The target is an 8-oxo-dGTP diphosphatase from Bacteroidota: MTEVVCAIILNPESKIFAARRAPGKSFAGYWEFPGGKIEEGEKGADALQRELQEELGLDLEIGPSLHAVNWENKTGVFQLEAFICESDLEGMVLQDHDEWGWFEIEDLLEIEMMIADLALLPYLDKYLSQQ

The starting binder is an antibody Fv: VH: DVQLQESGPSLVKPSQTLSLTCSVTGDSISGKAWSWIRKFPGNRLEYMGYVSNEGTTYYNPSLKSRISITRDTSKNQYYLDLNSVTTEDTATYYCANYQLGYWGQGTLVTVSA VL: DIVLTQSPATLSVTPGNSVSLSCRASQSIDKNLHWYQQKSHESPRLLIKFAYMRESGIPSRFSGSGSGTDFTLSINSVETEDFGMYFCQQVATENWTFGGGTKLEIK

Here is the predicted structure of the unmutated complex.
Amino acid sequence: MTEVVCAIILNPESKIFAARRAPGKSFAGYWEFPGGKIEEGEKGADALQRELQEELGLDLEIGPSLHAVNWENKTGVFQLEAFICESDLEGMVLQDHDEWGWFEIEDLLEIEMMIADLALLPYLDKYLSQQ
Amino acid sequence: DVQLQESGPSLVKPSQTLSLTCSVTGDSISGKAWSWIRKFPGNRLEYMGYVSNEGTTYYNPSLKSRISITRDTSKNQYYLDLNSVTTEDTATYYCANYQLGYWGQGTLVTVSA
Amino acid sequence: DIVLTQSPATLSVTPGNSVSLSCRASQSIDKNLHWYQQKSHESPRLLIKFAYMRESGIPSRFSGSGSGTDFTLSINSVETEDFGMYFCQQVATENWTFGGGTKLEIK
Repeated sequence: MTEVVCAIILNPESKIFAARRAPGKSFAGYWEFPGGKIEEGEKGADALQRELQEELGLDLEIGPSLHAVNWENKTGVFQLEAFICESDLEGMVLQDHDEWGWFEIEDLLEIEMMIADLALLPYLDKYLSQQ
Repeated sequence: DVQLQESGPSLVKPSQTLSLTCSVTGDSISGKAWSWIRKFPGNRLEYMGYVSNEGTTYYNPSLKSRISITRDTSKNQYYLDLNSVTTEDTATYYCANYQLGYWGQGTLVTVSA
Repeated sequence: DIVLTQSPATLSVTPGNSVSLSCRASQSIDKNLHWYQQKSHESPRLLIKFAYMRESGIPSRFSGSGSGTDFTLSINSVETEDFGMYFCQQVATENWTFGGGTKLEIK
């Protein structure tokens, strides 16, 4: 099983960060939560911190795990685990994405977003309603 | 509004290639991924595959080497080719966006000698 | 492949009454299930994503529930325009599969 982590970054207004995959990548033009694969010997939160630095140039406090979703393709089983983060994105430099924005859940359901990331939305919806 | 419309022959002979076109209006195909789906007699739906923004593809394993999905961004069209058809490929064929939120009207293709 | 079994195959209802349609997955798919409606001579219409999240423009009388293997589409106070076929779809694996459908017809 390949383990993947992502950050659901919330601003003080509880809007949700998403970024658009840059040209040259599979599904270029689709939106996703930033993150990446856990490397051998690496813990999930540490992997996420590394990925956020690489992709966004940010050093964020990694919050609680929200949920992990599984999916399967022809190469194997994958798990995507999402962590809540809070930030105003000060100092951000996009390095792997060509656009970003703050979204509401309803917006994320309507834009071209990666399917695995969309599967997290029921759990994010519940999390936000309990705040 | 985005609209999709399938076109192609309604009758194909066994062993030939079924070729369909999806014409997209109201949006550019180059920024998104696009799907083909078919519905057999008896109301069974089958996801066939997609072509991504960059031309990479996913194909349903049941169709393996028989299927090809391609695109021509200059015409704002994408295509389905299904090789070596049999009567079991008789179905209504739909084009749609990747997430299946928008569908074409569908086109019935009959495979018959 | 993940098999989706819908029941009943046909459901007859008088307009104004409420109904529930069942979809059962052969293995756990979390909430990775969508619902579609298809009326005669029309294309499928996406109703519900991820078990319960209604698509924009879908009437509130449609609701979904479930997680894991057992899922339900509920239609509160069926209207005449609701008659037709209903399909569930799993999106937990790259090889997306559909259920065999439930026909909703007038009693």

The site has two main parts. The heavy chain meets a target segment carrying F27, A28 and Y30, while the light chain lies against a helical stretch around L118 to D125 and pairs its backbone with the strand at E72. The target's I115 sits between them, touched by both chains. Numbering is sequential along each chain, not by an antibody scheme. Binder residues are marked heavy or light, and unmarked residues are the target's. Nothing here is measured at the bench: the structures are computed, and so is every change in binding.

With heavy Y98K, predicted affinity falls sharply. In the parent, this CDR-H3 tyrosine packs against F27, Y30 and I115, linking the two parts of the site. Lysine keeps only F27, and a new contact between heavy S52 and F27 does not make up the difference. A narrow, charged side chain is probably a poor substitute for a ring among these largely nonpolar neighbors. The starting design remains the parent.

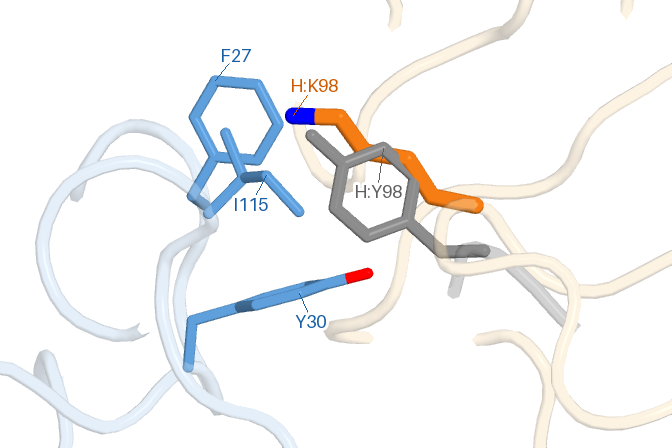
Heavy Y98K beside the target's F27, Y30 and I115, with the old side chain in gray, the new one in orange and target residues in blue. Throughout, dashed lines are the polar contacts of just the one model drawn; a bond that most other predictions lack is treated as absent in the text.

Heavy S52H/light T93S outperforms the parent in silico by a wide margin. The CDR-H2 serine only grazes F27, whereas histidine packs against F27 and A28 and hydrogen-bonds to the A28 backbone, a bond that heavy N53 gives up. In CDR-L3, serine loses the threonine's packing on E72, and elsewhere light D30 settles against Y123. The histidine, offering both a ring and a polar group, is the likelier source of the gain, though neither mutation is tested alone. Both are carried into the new parent.

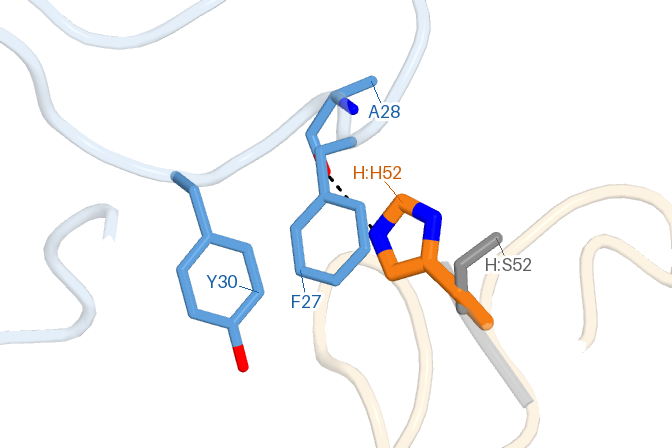
Heavy S52H with the target's F27, A28 and Y30.

Heavy Y98F leaves predicted affinity essentially unchanged. Phenylalanine reaches the same three residues, F27, Y30 and I115, although neighboring heavy Q99 loses its hydrogen bond to the M113 backbone. This suggests that the ring does the work here and the hydroxyl is dispensable. The parent keeps its tyrosine.

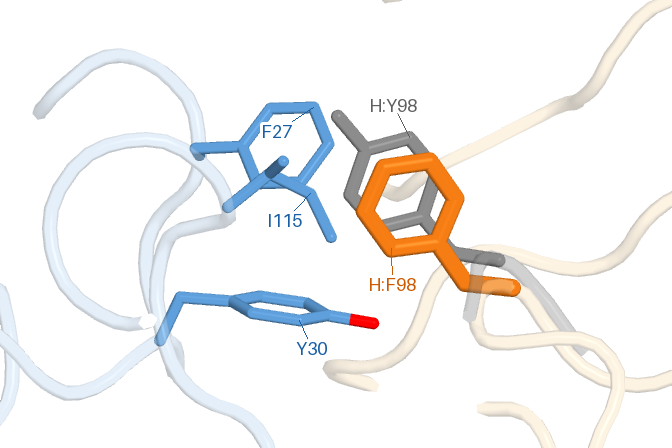
Heavy Y98F among the target's F27, Y30 and I115.

The mutant heavy G31R/light S93R performs on a par with the parent in silico. Each arginine replaces a residue with little contact and forms a salt bridge, heavy R31 in CDR-H1 with the target's D98 and light R93 with E72. Heavy R31 also packs on G29, but it comes close to the positive charge of R20. That repulsion, together with the cost of ordering two long side chains, may cancel the benefit. Neither mutation is kept.

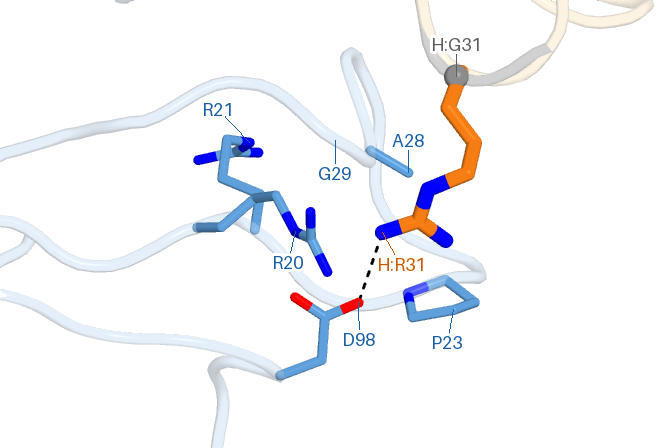
Heavy G31R near the target's R20, R21, P23, A28, G29 and D98.

For heavy Q99D, predicted affinity again holds steady. The CDR-H3 glutamine hydrogen-bonds to the M113 backbone, while the shorter aspartate loses that bond and merely brushes I115. Meanwhile heavy K32 gains a salt bridge with E112. One polar contact may simply be replacing another, and the parent stays as it is.

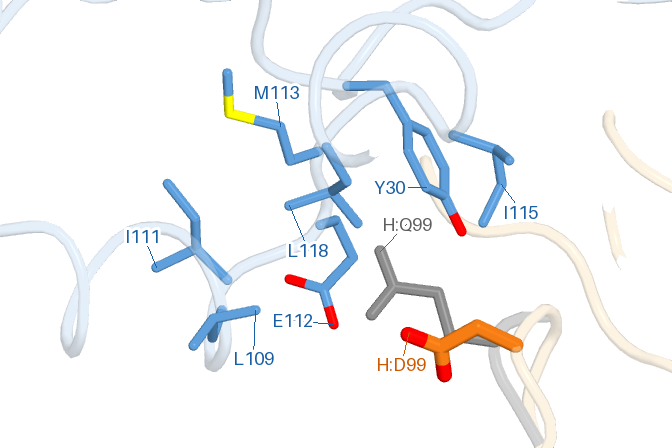
Heavy Q99D with the surrounding target residues, including E112, M113 and I115.

Predicted affinity increases with heavy G31N. Glycine makes only glancing contact with A28, G29 and Y30, and asparagine packs against A28. It may add a little contact without bringing a positive charge toward R20 as arginine does, although so small a difference is an incomplete explanation. This mutant becomes the parent.

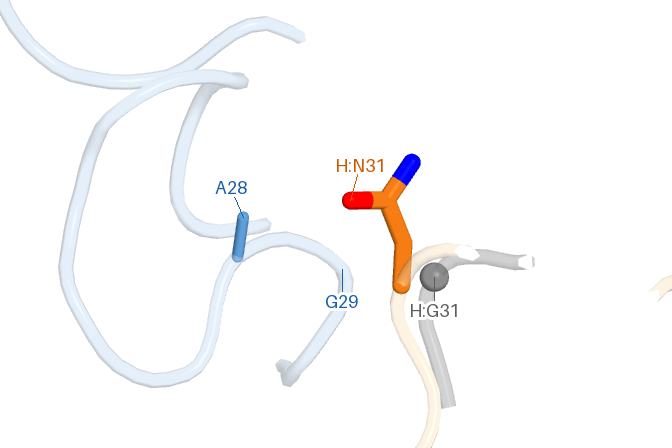
Heavy G31N next to the target's A28 and G29.

Heavy Y98G/light Y52A underperforms the parent in silico. Neither replacement keeps a steady contact with the target. Heavy 98 loses F27, Y30 and I115, and light 52, in CDR-L2, loses its packing on P122 and its hydrogen bonds to the P122 backbone and D125. Nearby, heavy A33 stops packing on F27 and Y30, heavy H52 picks up Y30, and heavy Q99 shifts its backbone partner from M113 to I111. With two rings removed at once, this mutant cannot say which matters more, and it is set aside.

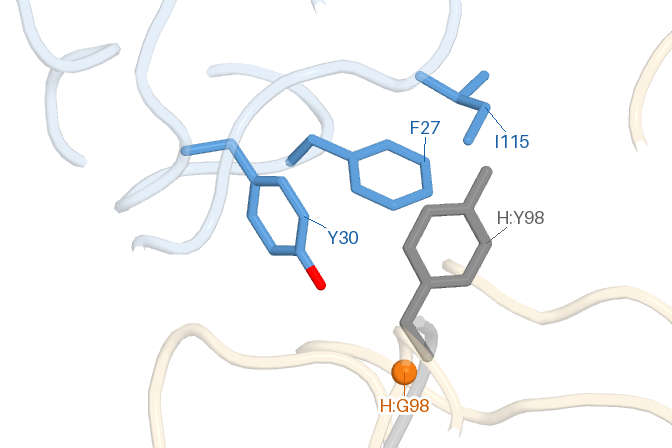
Heavy Y98G with the target's F27, Y30 and I115.

Light Y52I makes no appreciable difference to predicted affinity. Isoleucine still packs on P122 but can form neither of the tyrosine's hydrogen bonds. Those bonds therefore seem to contribute little overall, perhaps because water serves the same groups about as well. The parent retains tyrosine.

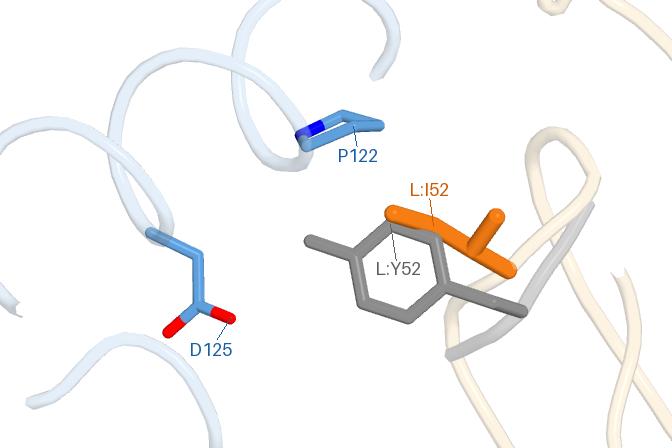
Light Y52I beside the target's P122 and D125.

Light N32W/A92M brings a large decrease in predicted affinity. On contacts alone that is surprising. The CDR-L1 asparagine scarcely reaches A119, whereas tryptophan packs against V69, W71, I115, A116 and A119. Methionine in CDR-L3 packs on N70 and makes a backbone hydrogen bond with E72, and heavy T57 gains one to K74. However, light D30 loses its packing on Y123, light K31 on P122 and heavy A33 on F27. The added bulk may be propping the antibody away from its established contacts, but it cannot be pinned on either mutation, and both are dropped.

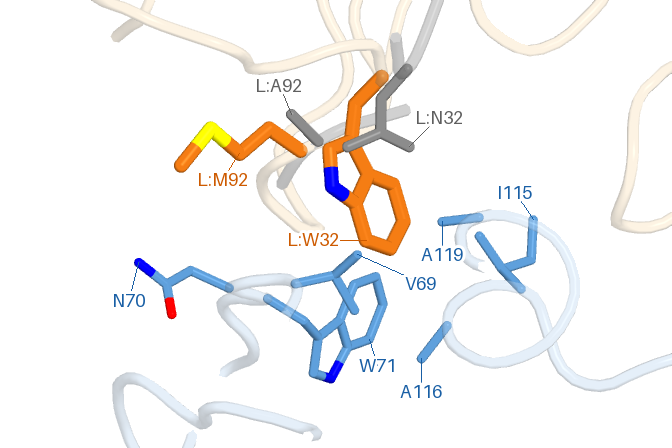
Light N32W/A92M against the target's V69, N70, W71, I115, A116 and A119.

With heavy Y98G on its own, predicted affinity decreases. The packing on F27, Y30 and I115 disappears, and the neighbors respond much as before: heavy A33 leaves F27, heavy H52 meets Y30, and heavy Q99 trades M113 for I111. Losing this ring is thus enough to incur a penalty, and it could account for the earlier result with light Y52A. The parent is unchanged.

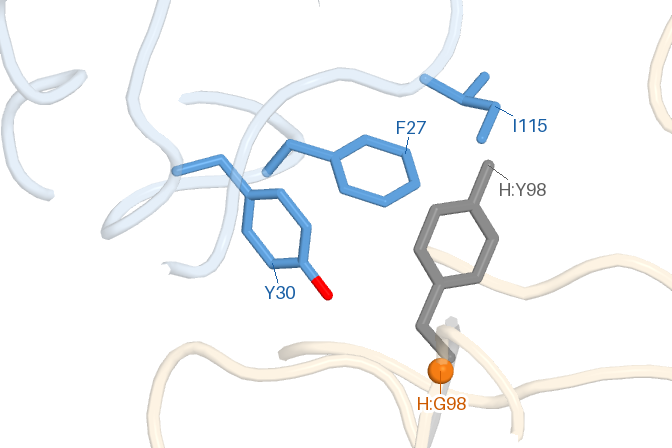
Heavy Y98G as a single mutation, with the target's F27, Y30 and I115.

Predicted affinity rises with light W96F. In the current parent, this CDR-L3 tryptophan is only marginally in touch with I115, while phenylalanine packs against both I115 and W71. The smaller ring apparently fits this hydrophobic spot better, reaching more of the target with less bulk. The mutation is carried forward in the new parent.

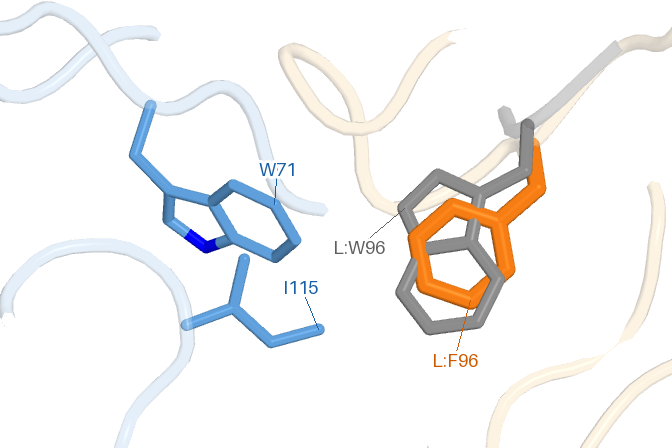
Light W96F with the target's W71 and I115.

Heavy Y98I/light Y52H underperforms in silico. Isoleucine at heavy 98 makes no steady target contact, and histidine at light 52 keeps the P122 packing without the hydrogen bonds. Heavy A33 again loses F27, and new packing by heavy N31 on G29, heavy Q99 on L118 and heavy L100 on I111 fails to compensate. Since light Y52I sheds the same bonds at no clear cost, heavy 98 is the likelier cause, which would mean that hydrophobicity without a ring is not enough there. Neither mutation is kept.

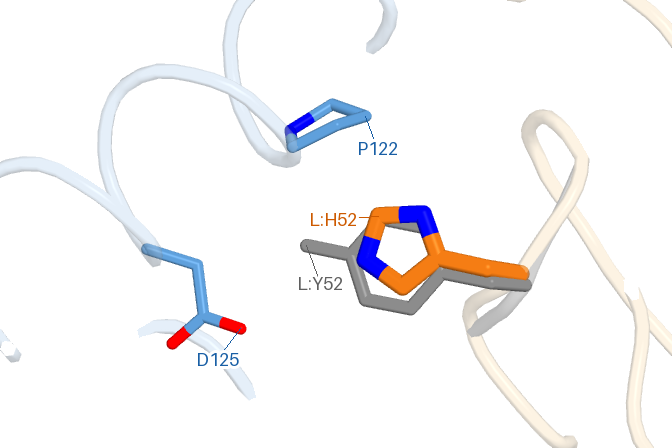
Light Y52H beside the target's P122 and D125.

Predicted affinity falls steeply with light D30Y. The CDR-L1 aspartate hydrogen-bonds to H67 and Y123 and packs against the latter. With tyrosine, the antibody is modelled in a different pose, and the new ring lies on I105, L109, L121, P122 and D125. These contacts belong to another arrangement altogether, so they are not additions to the parent's interface. The small acidic side chain probably helps fix the light chain's position, and the parent keeps it.

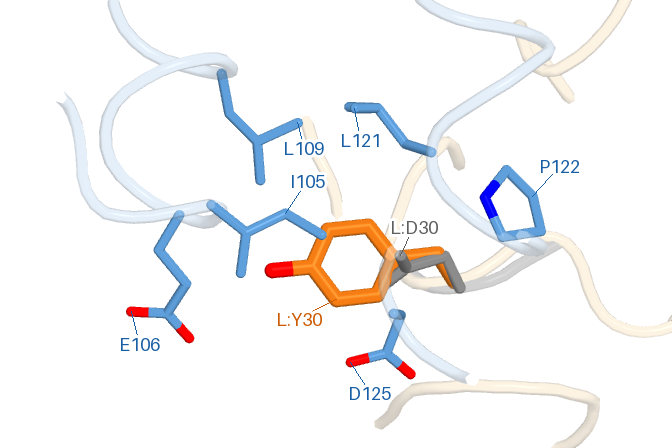
Light D30Y with the target's I105, E106, L109, L121, P122 and D125, the old binder overlaid on the new pose.

Heavy N31L/light V91I roughly matches the parent in silico. Leucine packs on A28, which the asparagine only skims in this parent's model, and isoleucine in CDR-L3 firms up a faint contact with I115. Neither addition shows up as a gain, so touching A28 is unlikely to be the whole reason for the earlier benefit of heavy G31N. The parent stands.

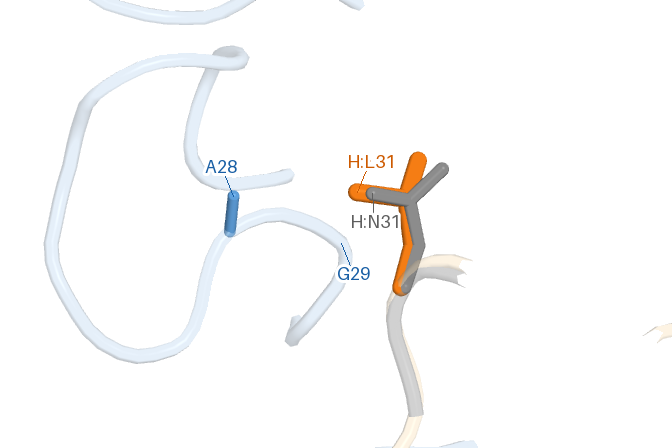
Heavy N31L next to the target's A28 and G29.

The best design overall carries heavy G31N/S52H and light T93S/W96F. It far outperforms the starting antibody in silico, and its interface is predicted with confidence.

Its sequence is: VH: DVQLQESGPSLVKPSQTLSLTCSVTGDSISNKAWSWIRKFPGNRLEYMGYVHNEGTTYYNPSLKSRISITRDTSKNQYYLDLNSVTTEDTATYYCANYQLGYWGQGTLVTVSA VL: DIVLTQSPATLSVTPGNSVSLSCRASQSIDKNLHWYQQKSHESPRLLIKFAYMRESGIPSRFSGSGSGTDFTLSINSVETEDFGMYFCQQVASENFTFGGGTKLEIK

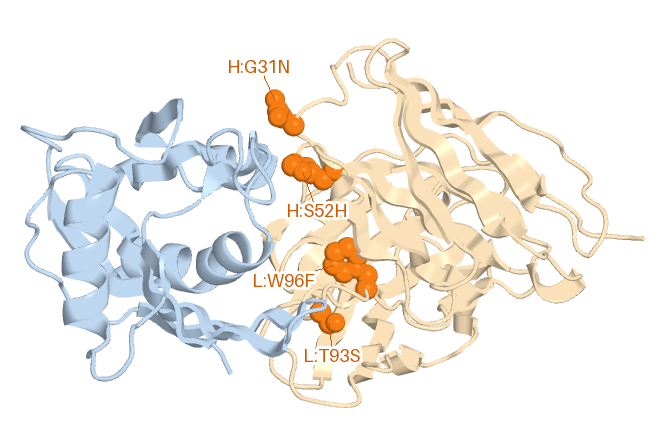
The final complex, with the target in pale blue, the binder in pale orange and the side chains that differ from the start as orange spheres.

Against this target, the predictions favor well-fitted rings around F27, Y30, W71 and I115. Heavy 98 calls for an aromatic residue, either tyrosine or phenylalanine, and light 96 does better with phenylalanine than tryptophan. Histidine at heavy 52, introduced together with serine at light 93, both packs on F27 and bonds to the A28 backbone, and asparagine is preferred to glycine at heavy 31. On the other side of the site, the models favor keeping aspartate at light 30 for H67 and Y123. Light F50 and M53 cover the helical surface around P122 and light A92 and E94 pair with the E72 backbone, though these contacts are not tested individually. Light 52 tolerates isoleucine and heavy 99 aspartate, while the added salt bridges bring no net predicted gain. The changes to avoid are removing the ring at heavy 98, especially for lysine, putting tyrosine at light 30, and enlarging light 32 and 92 together.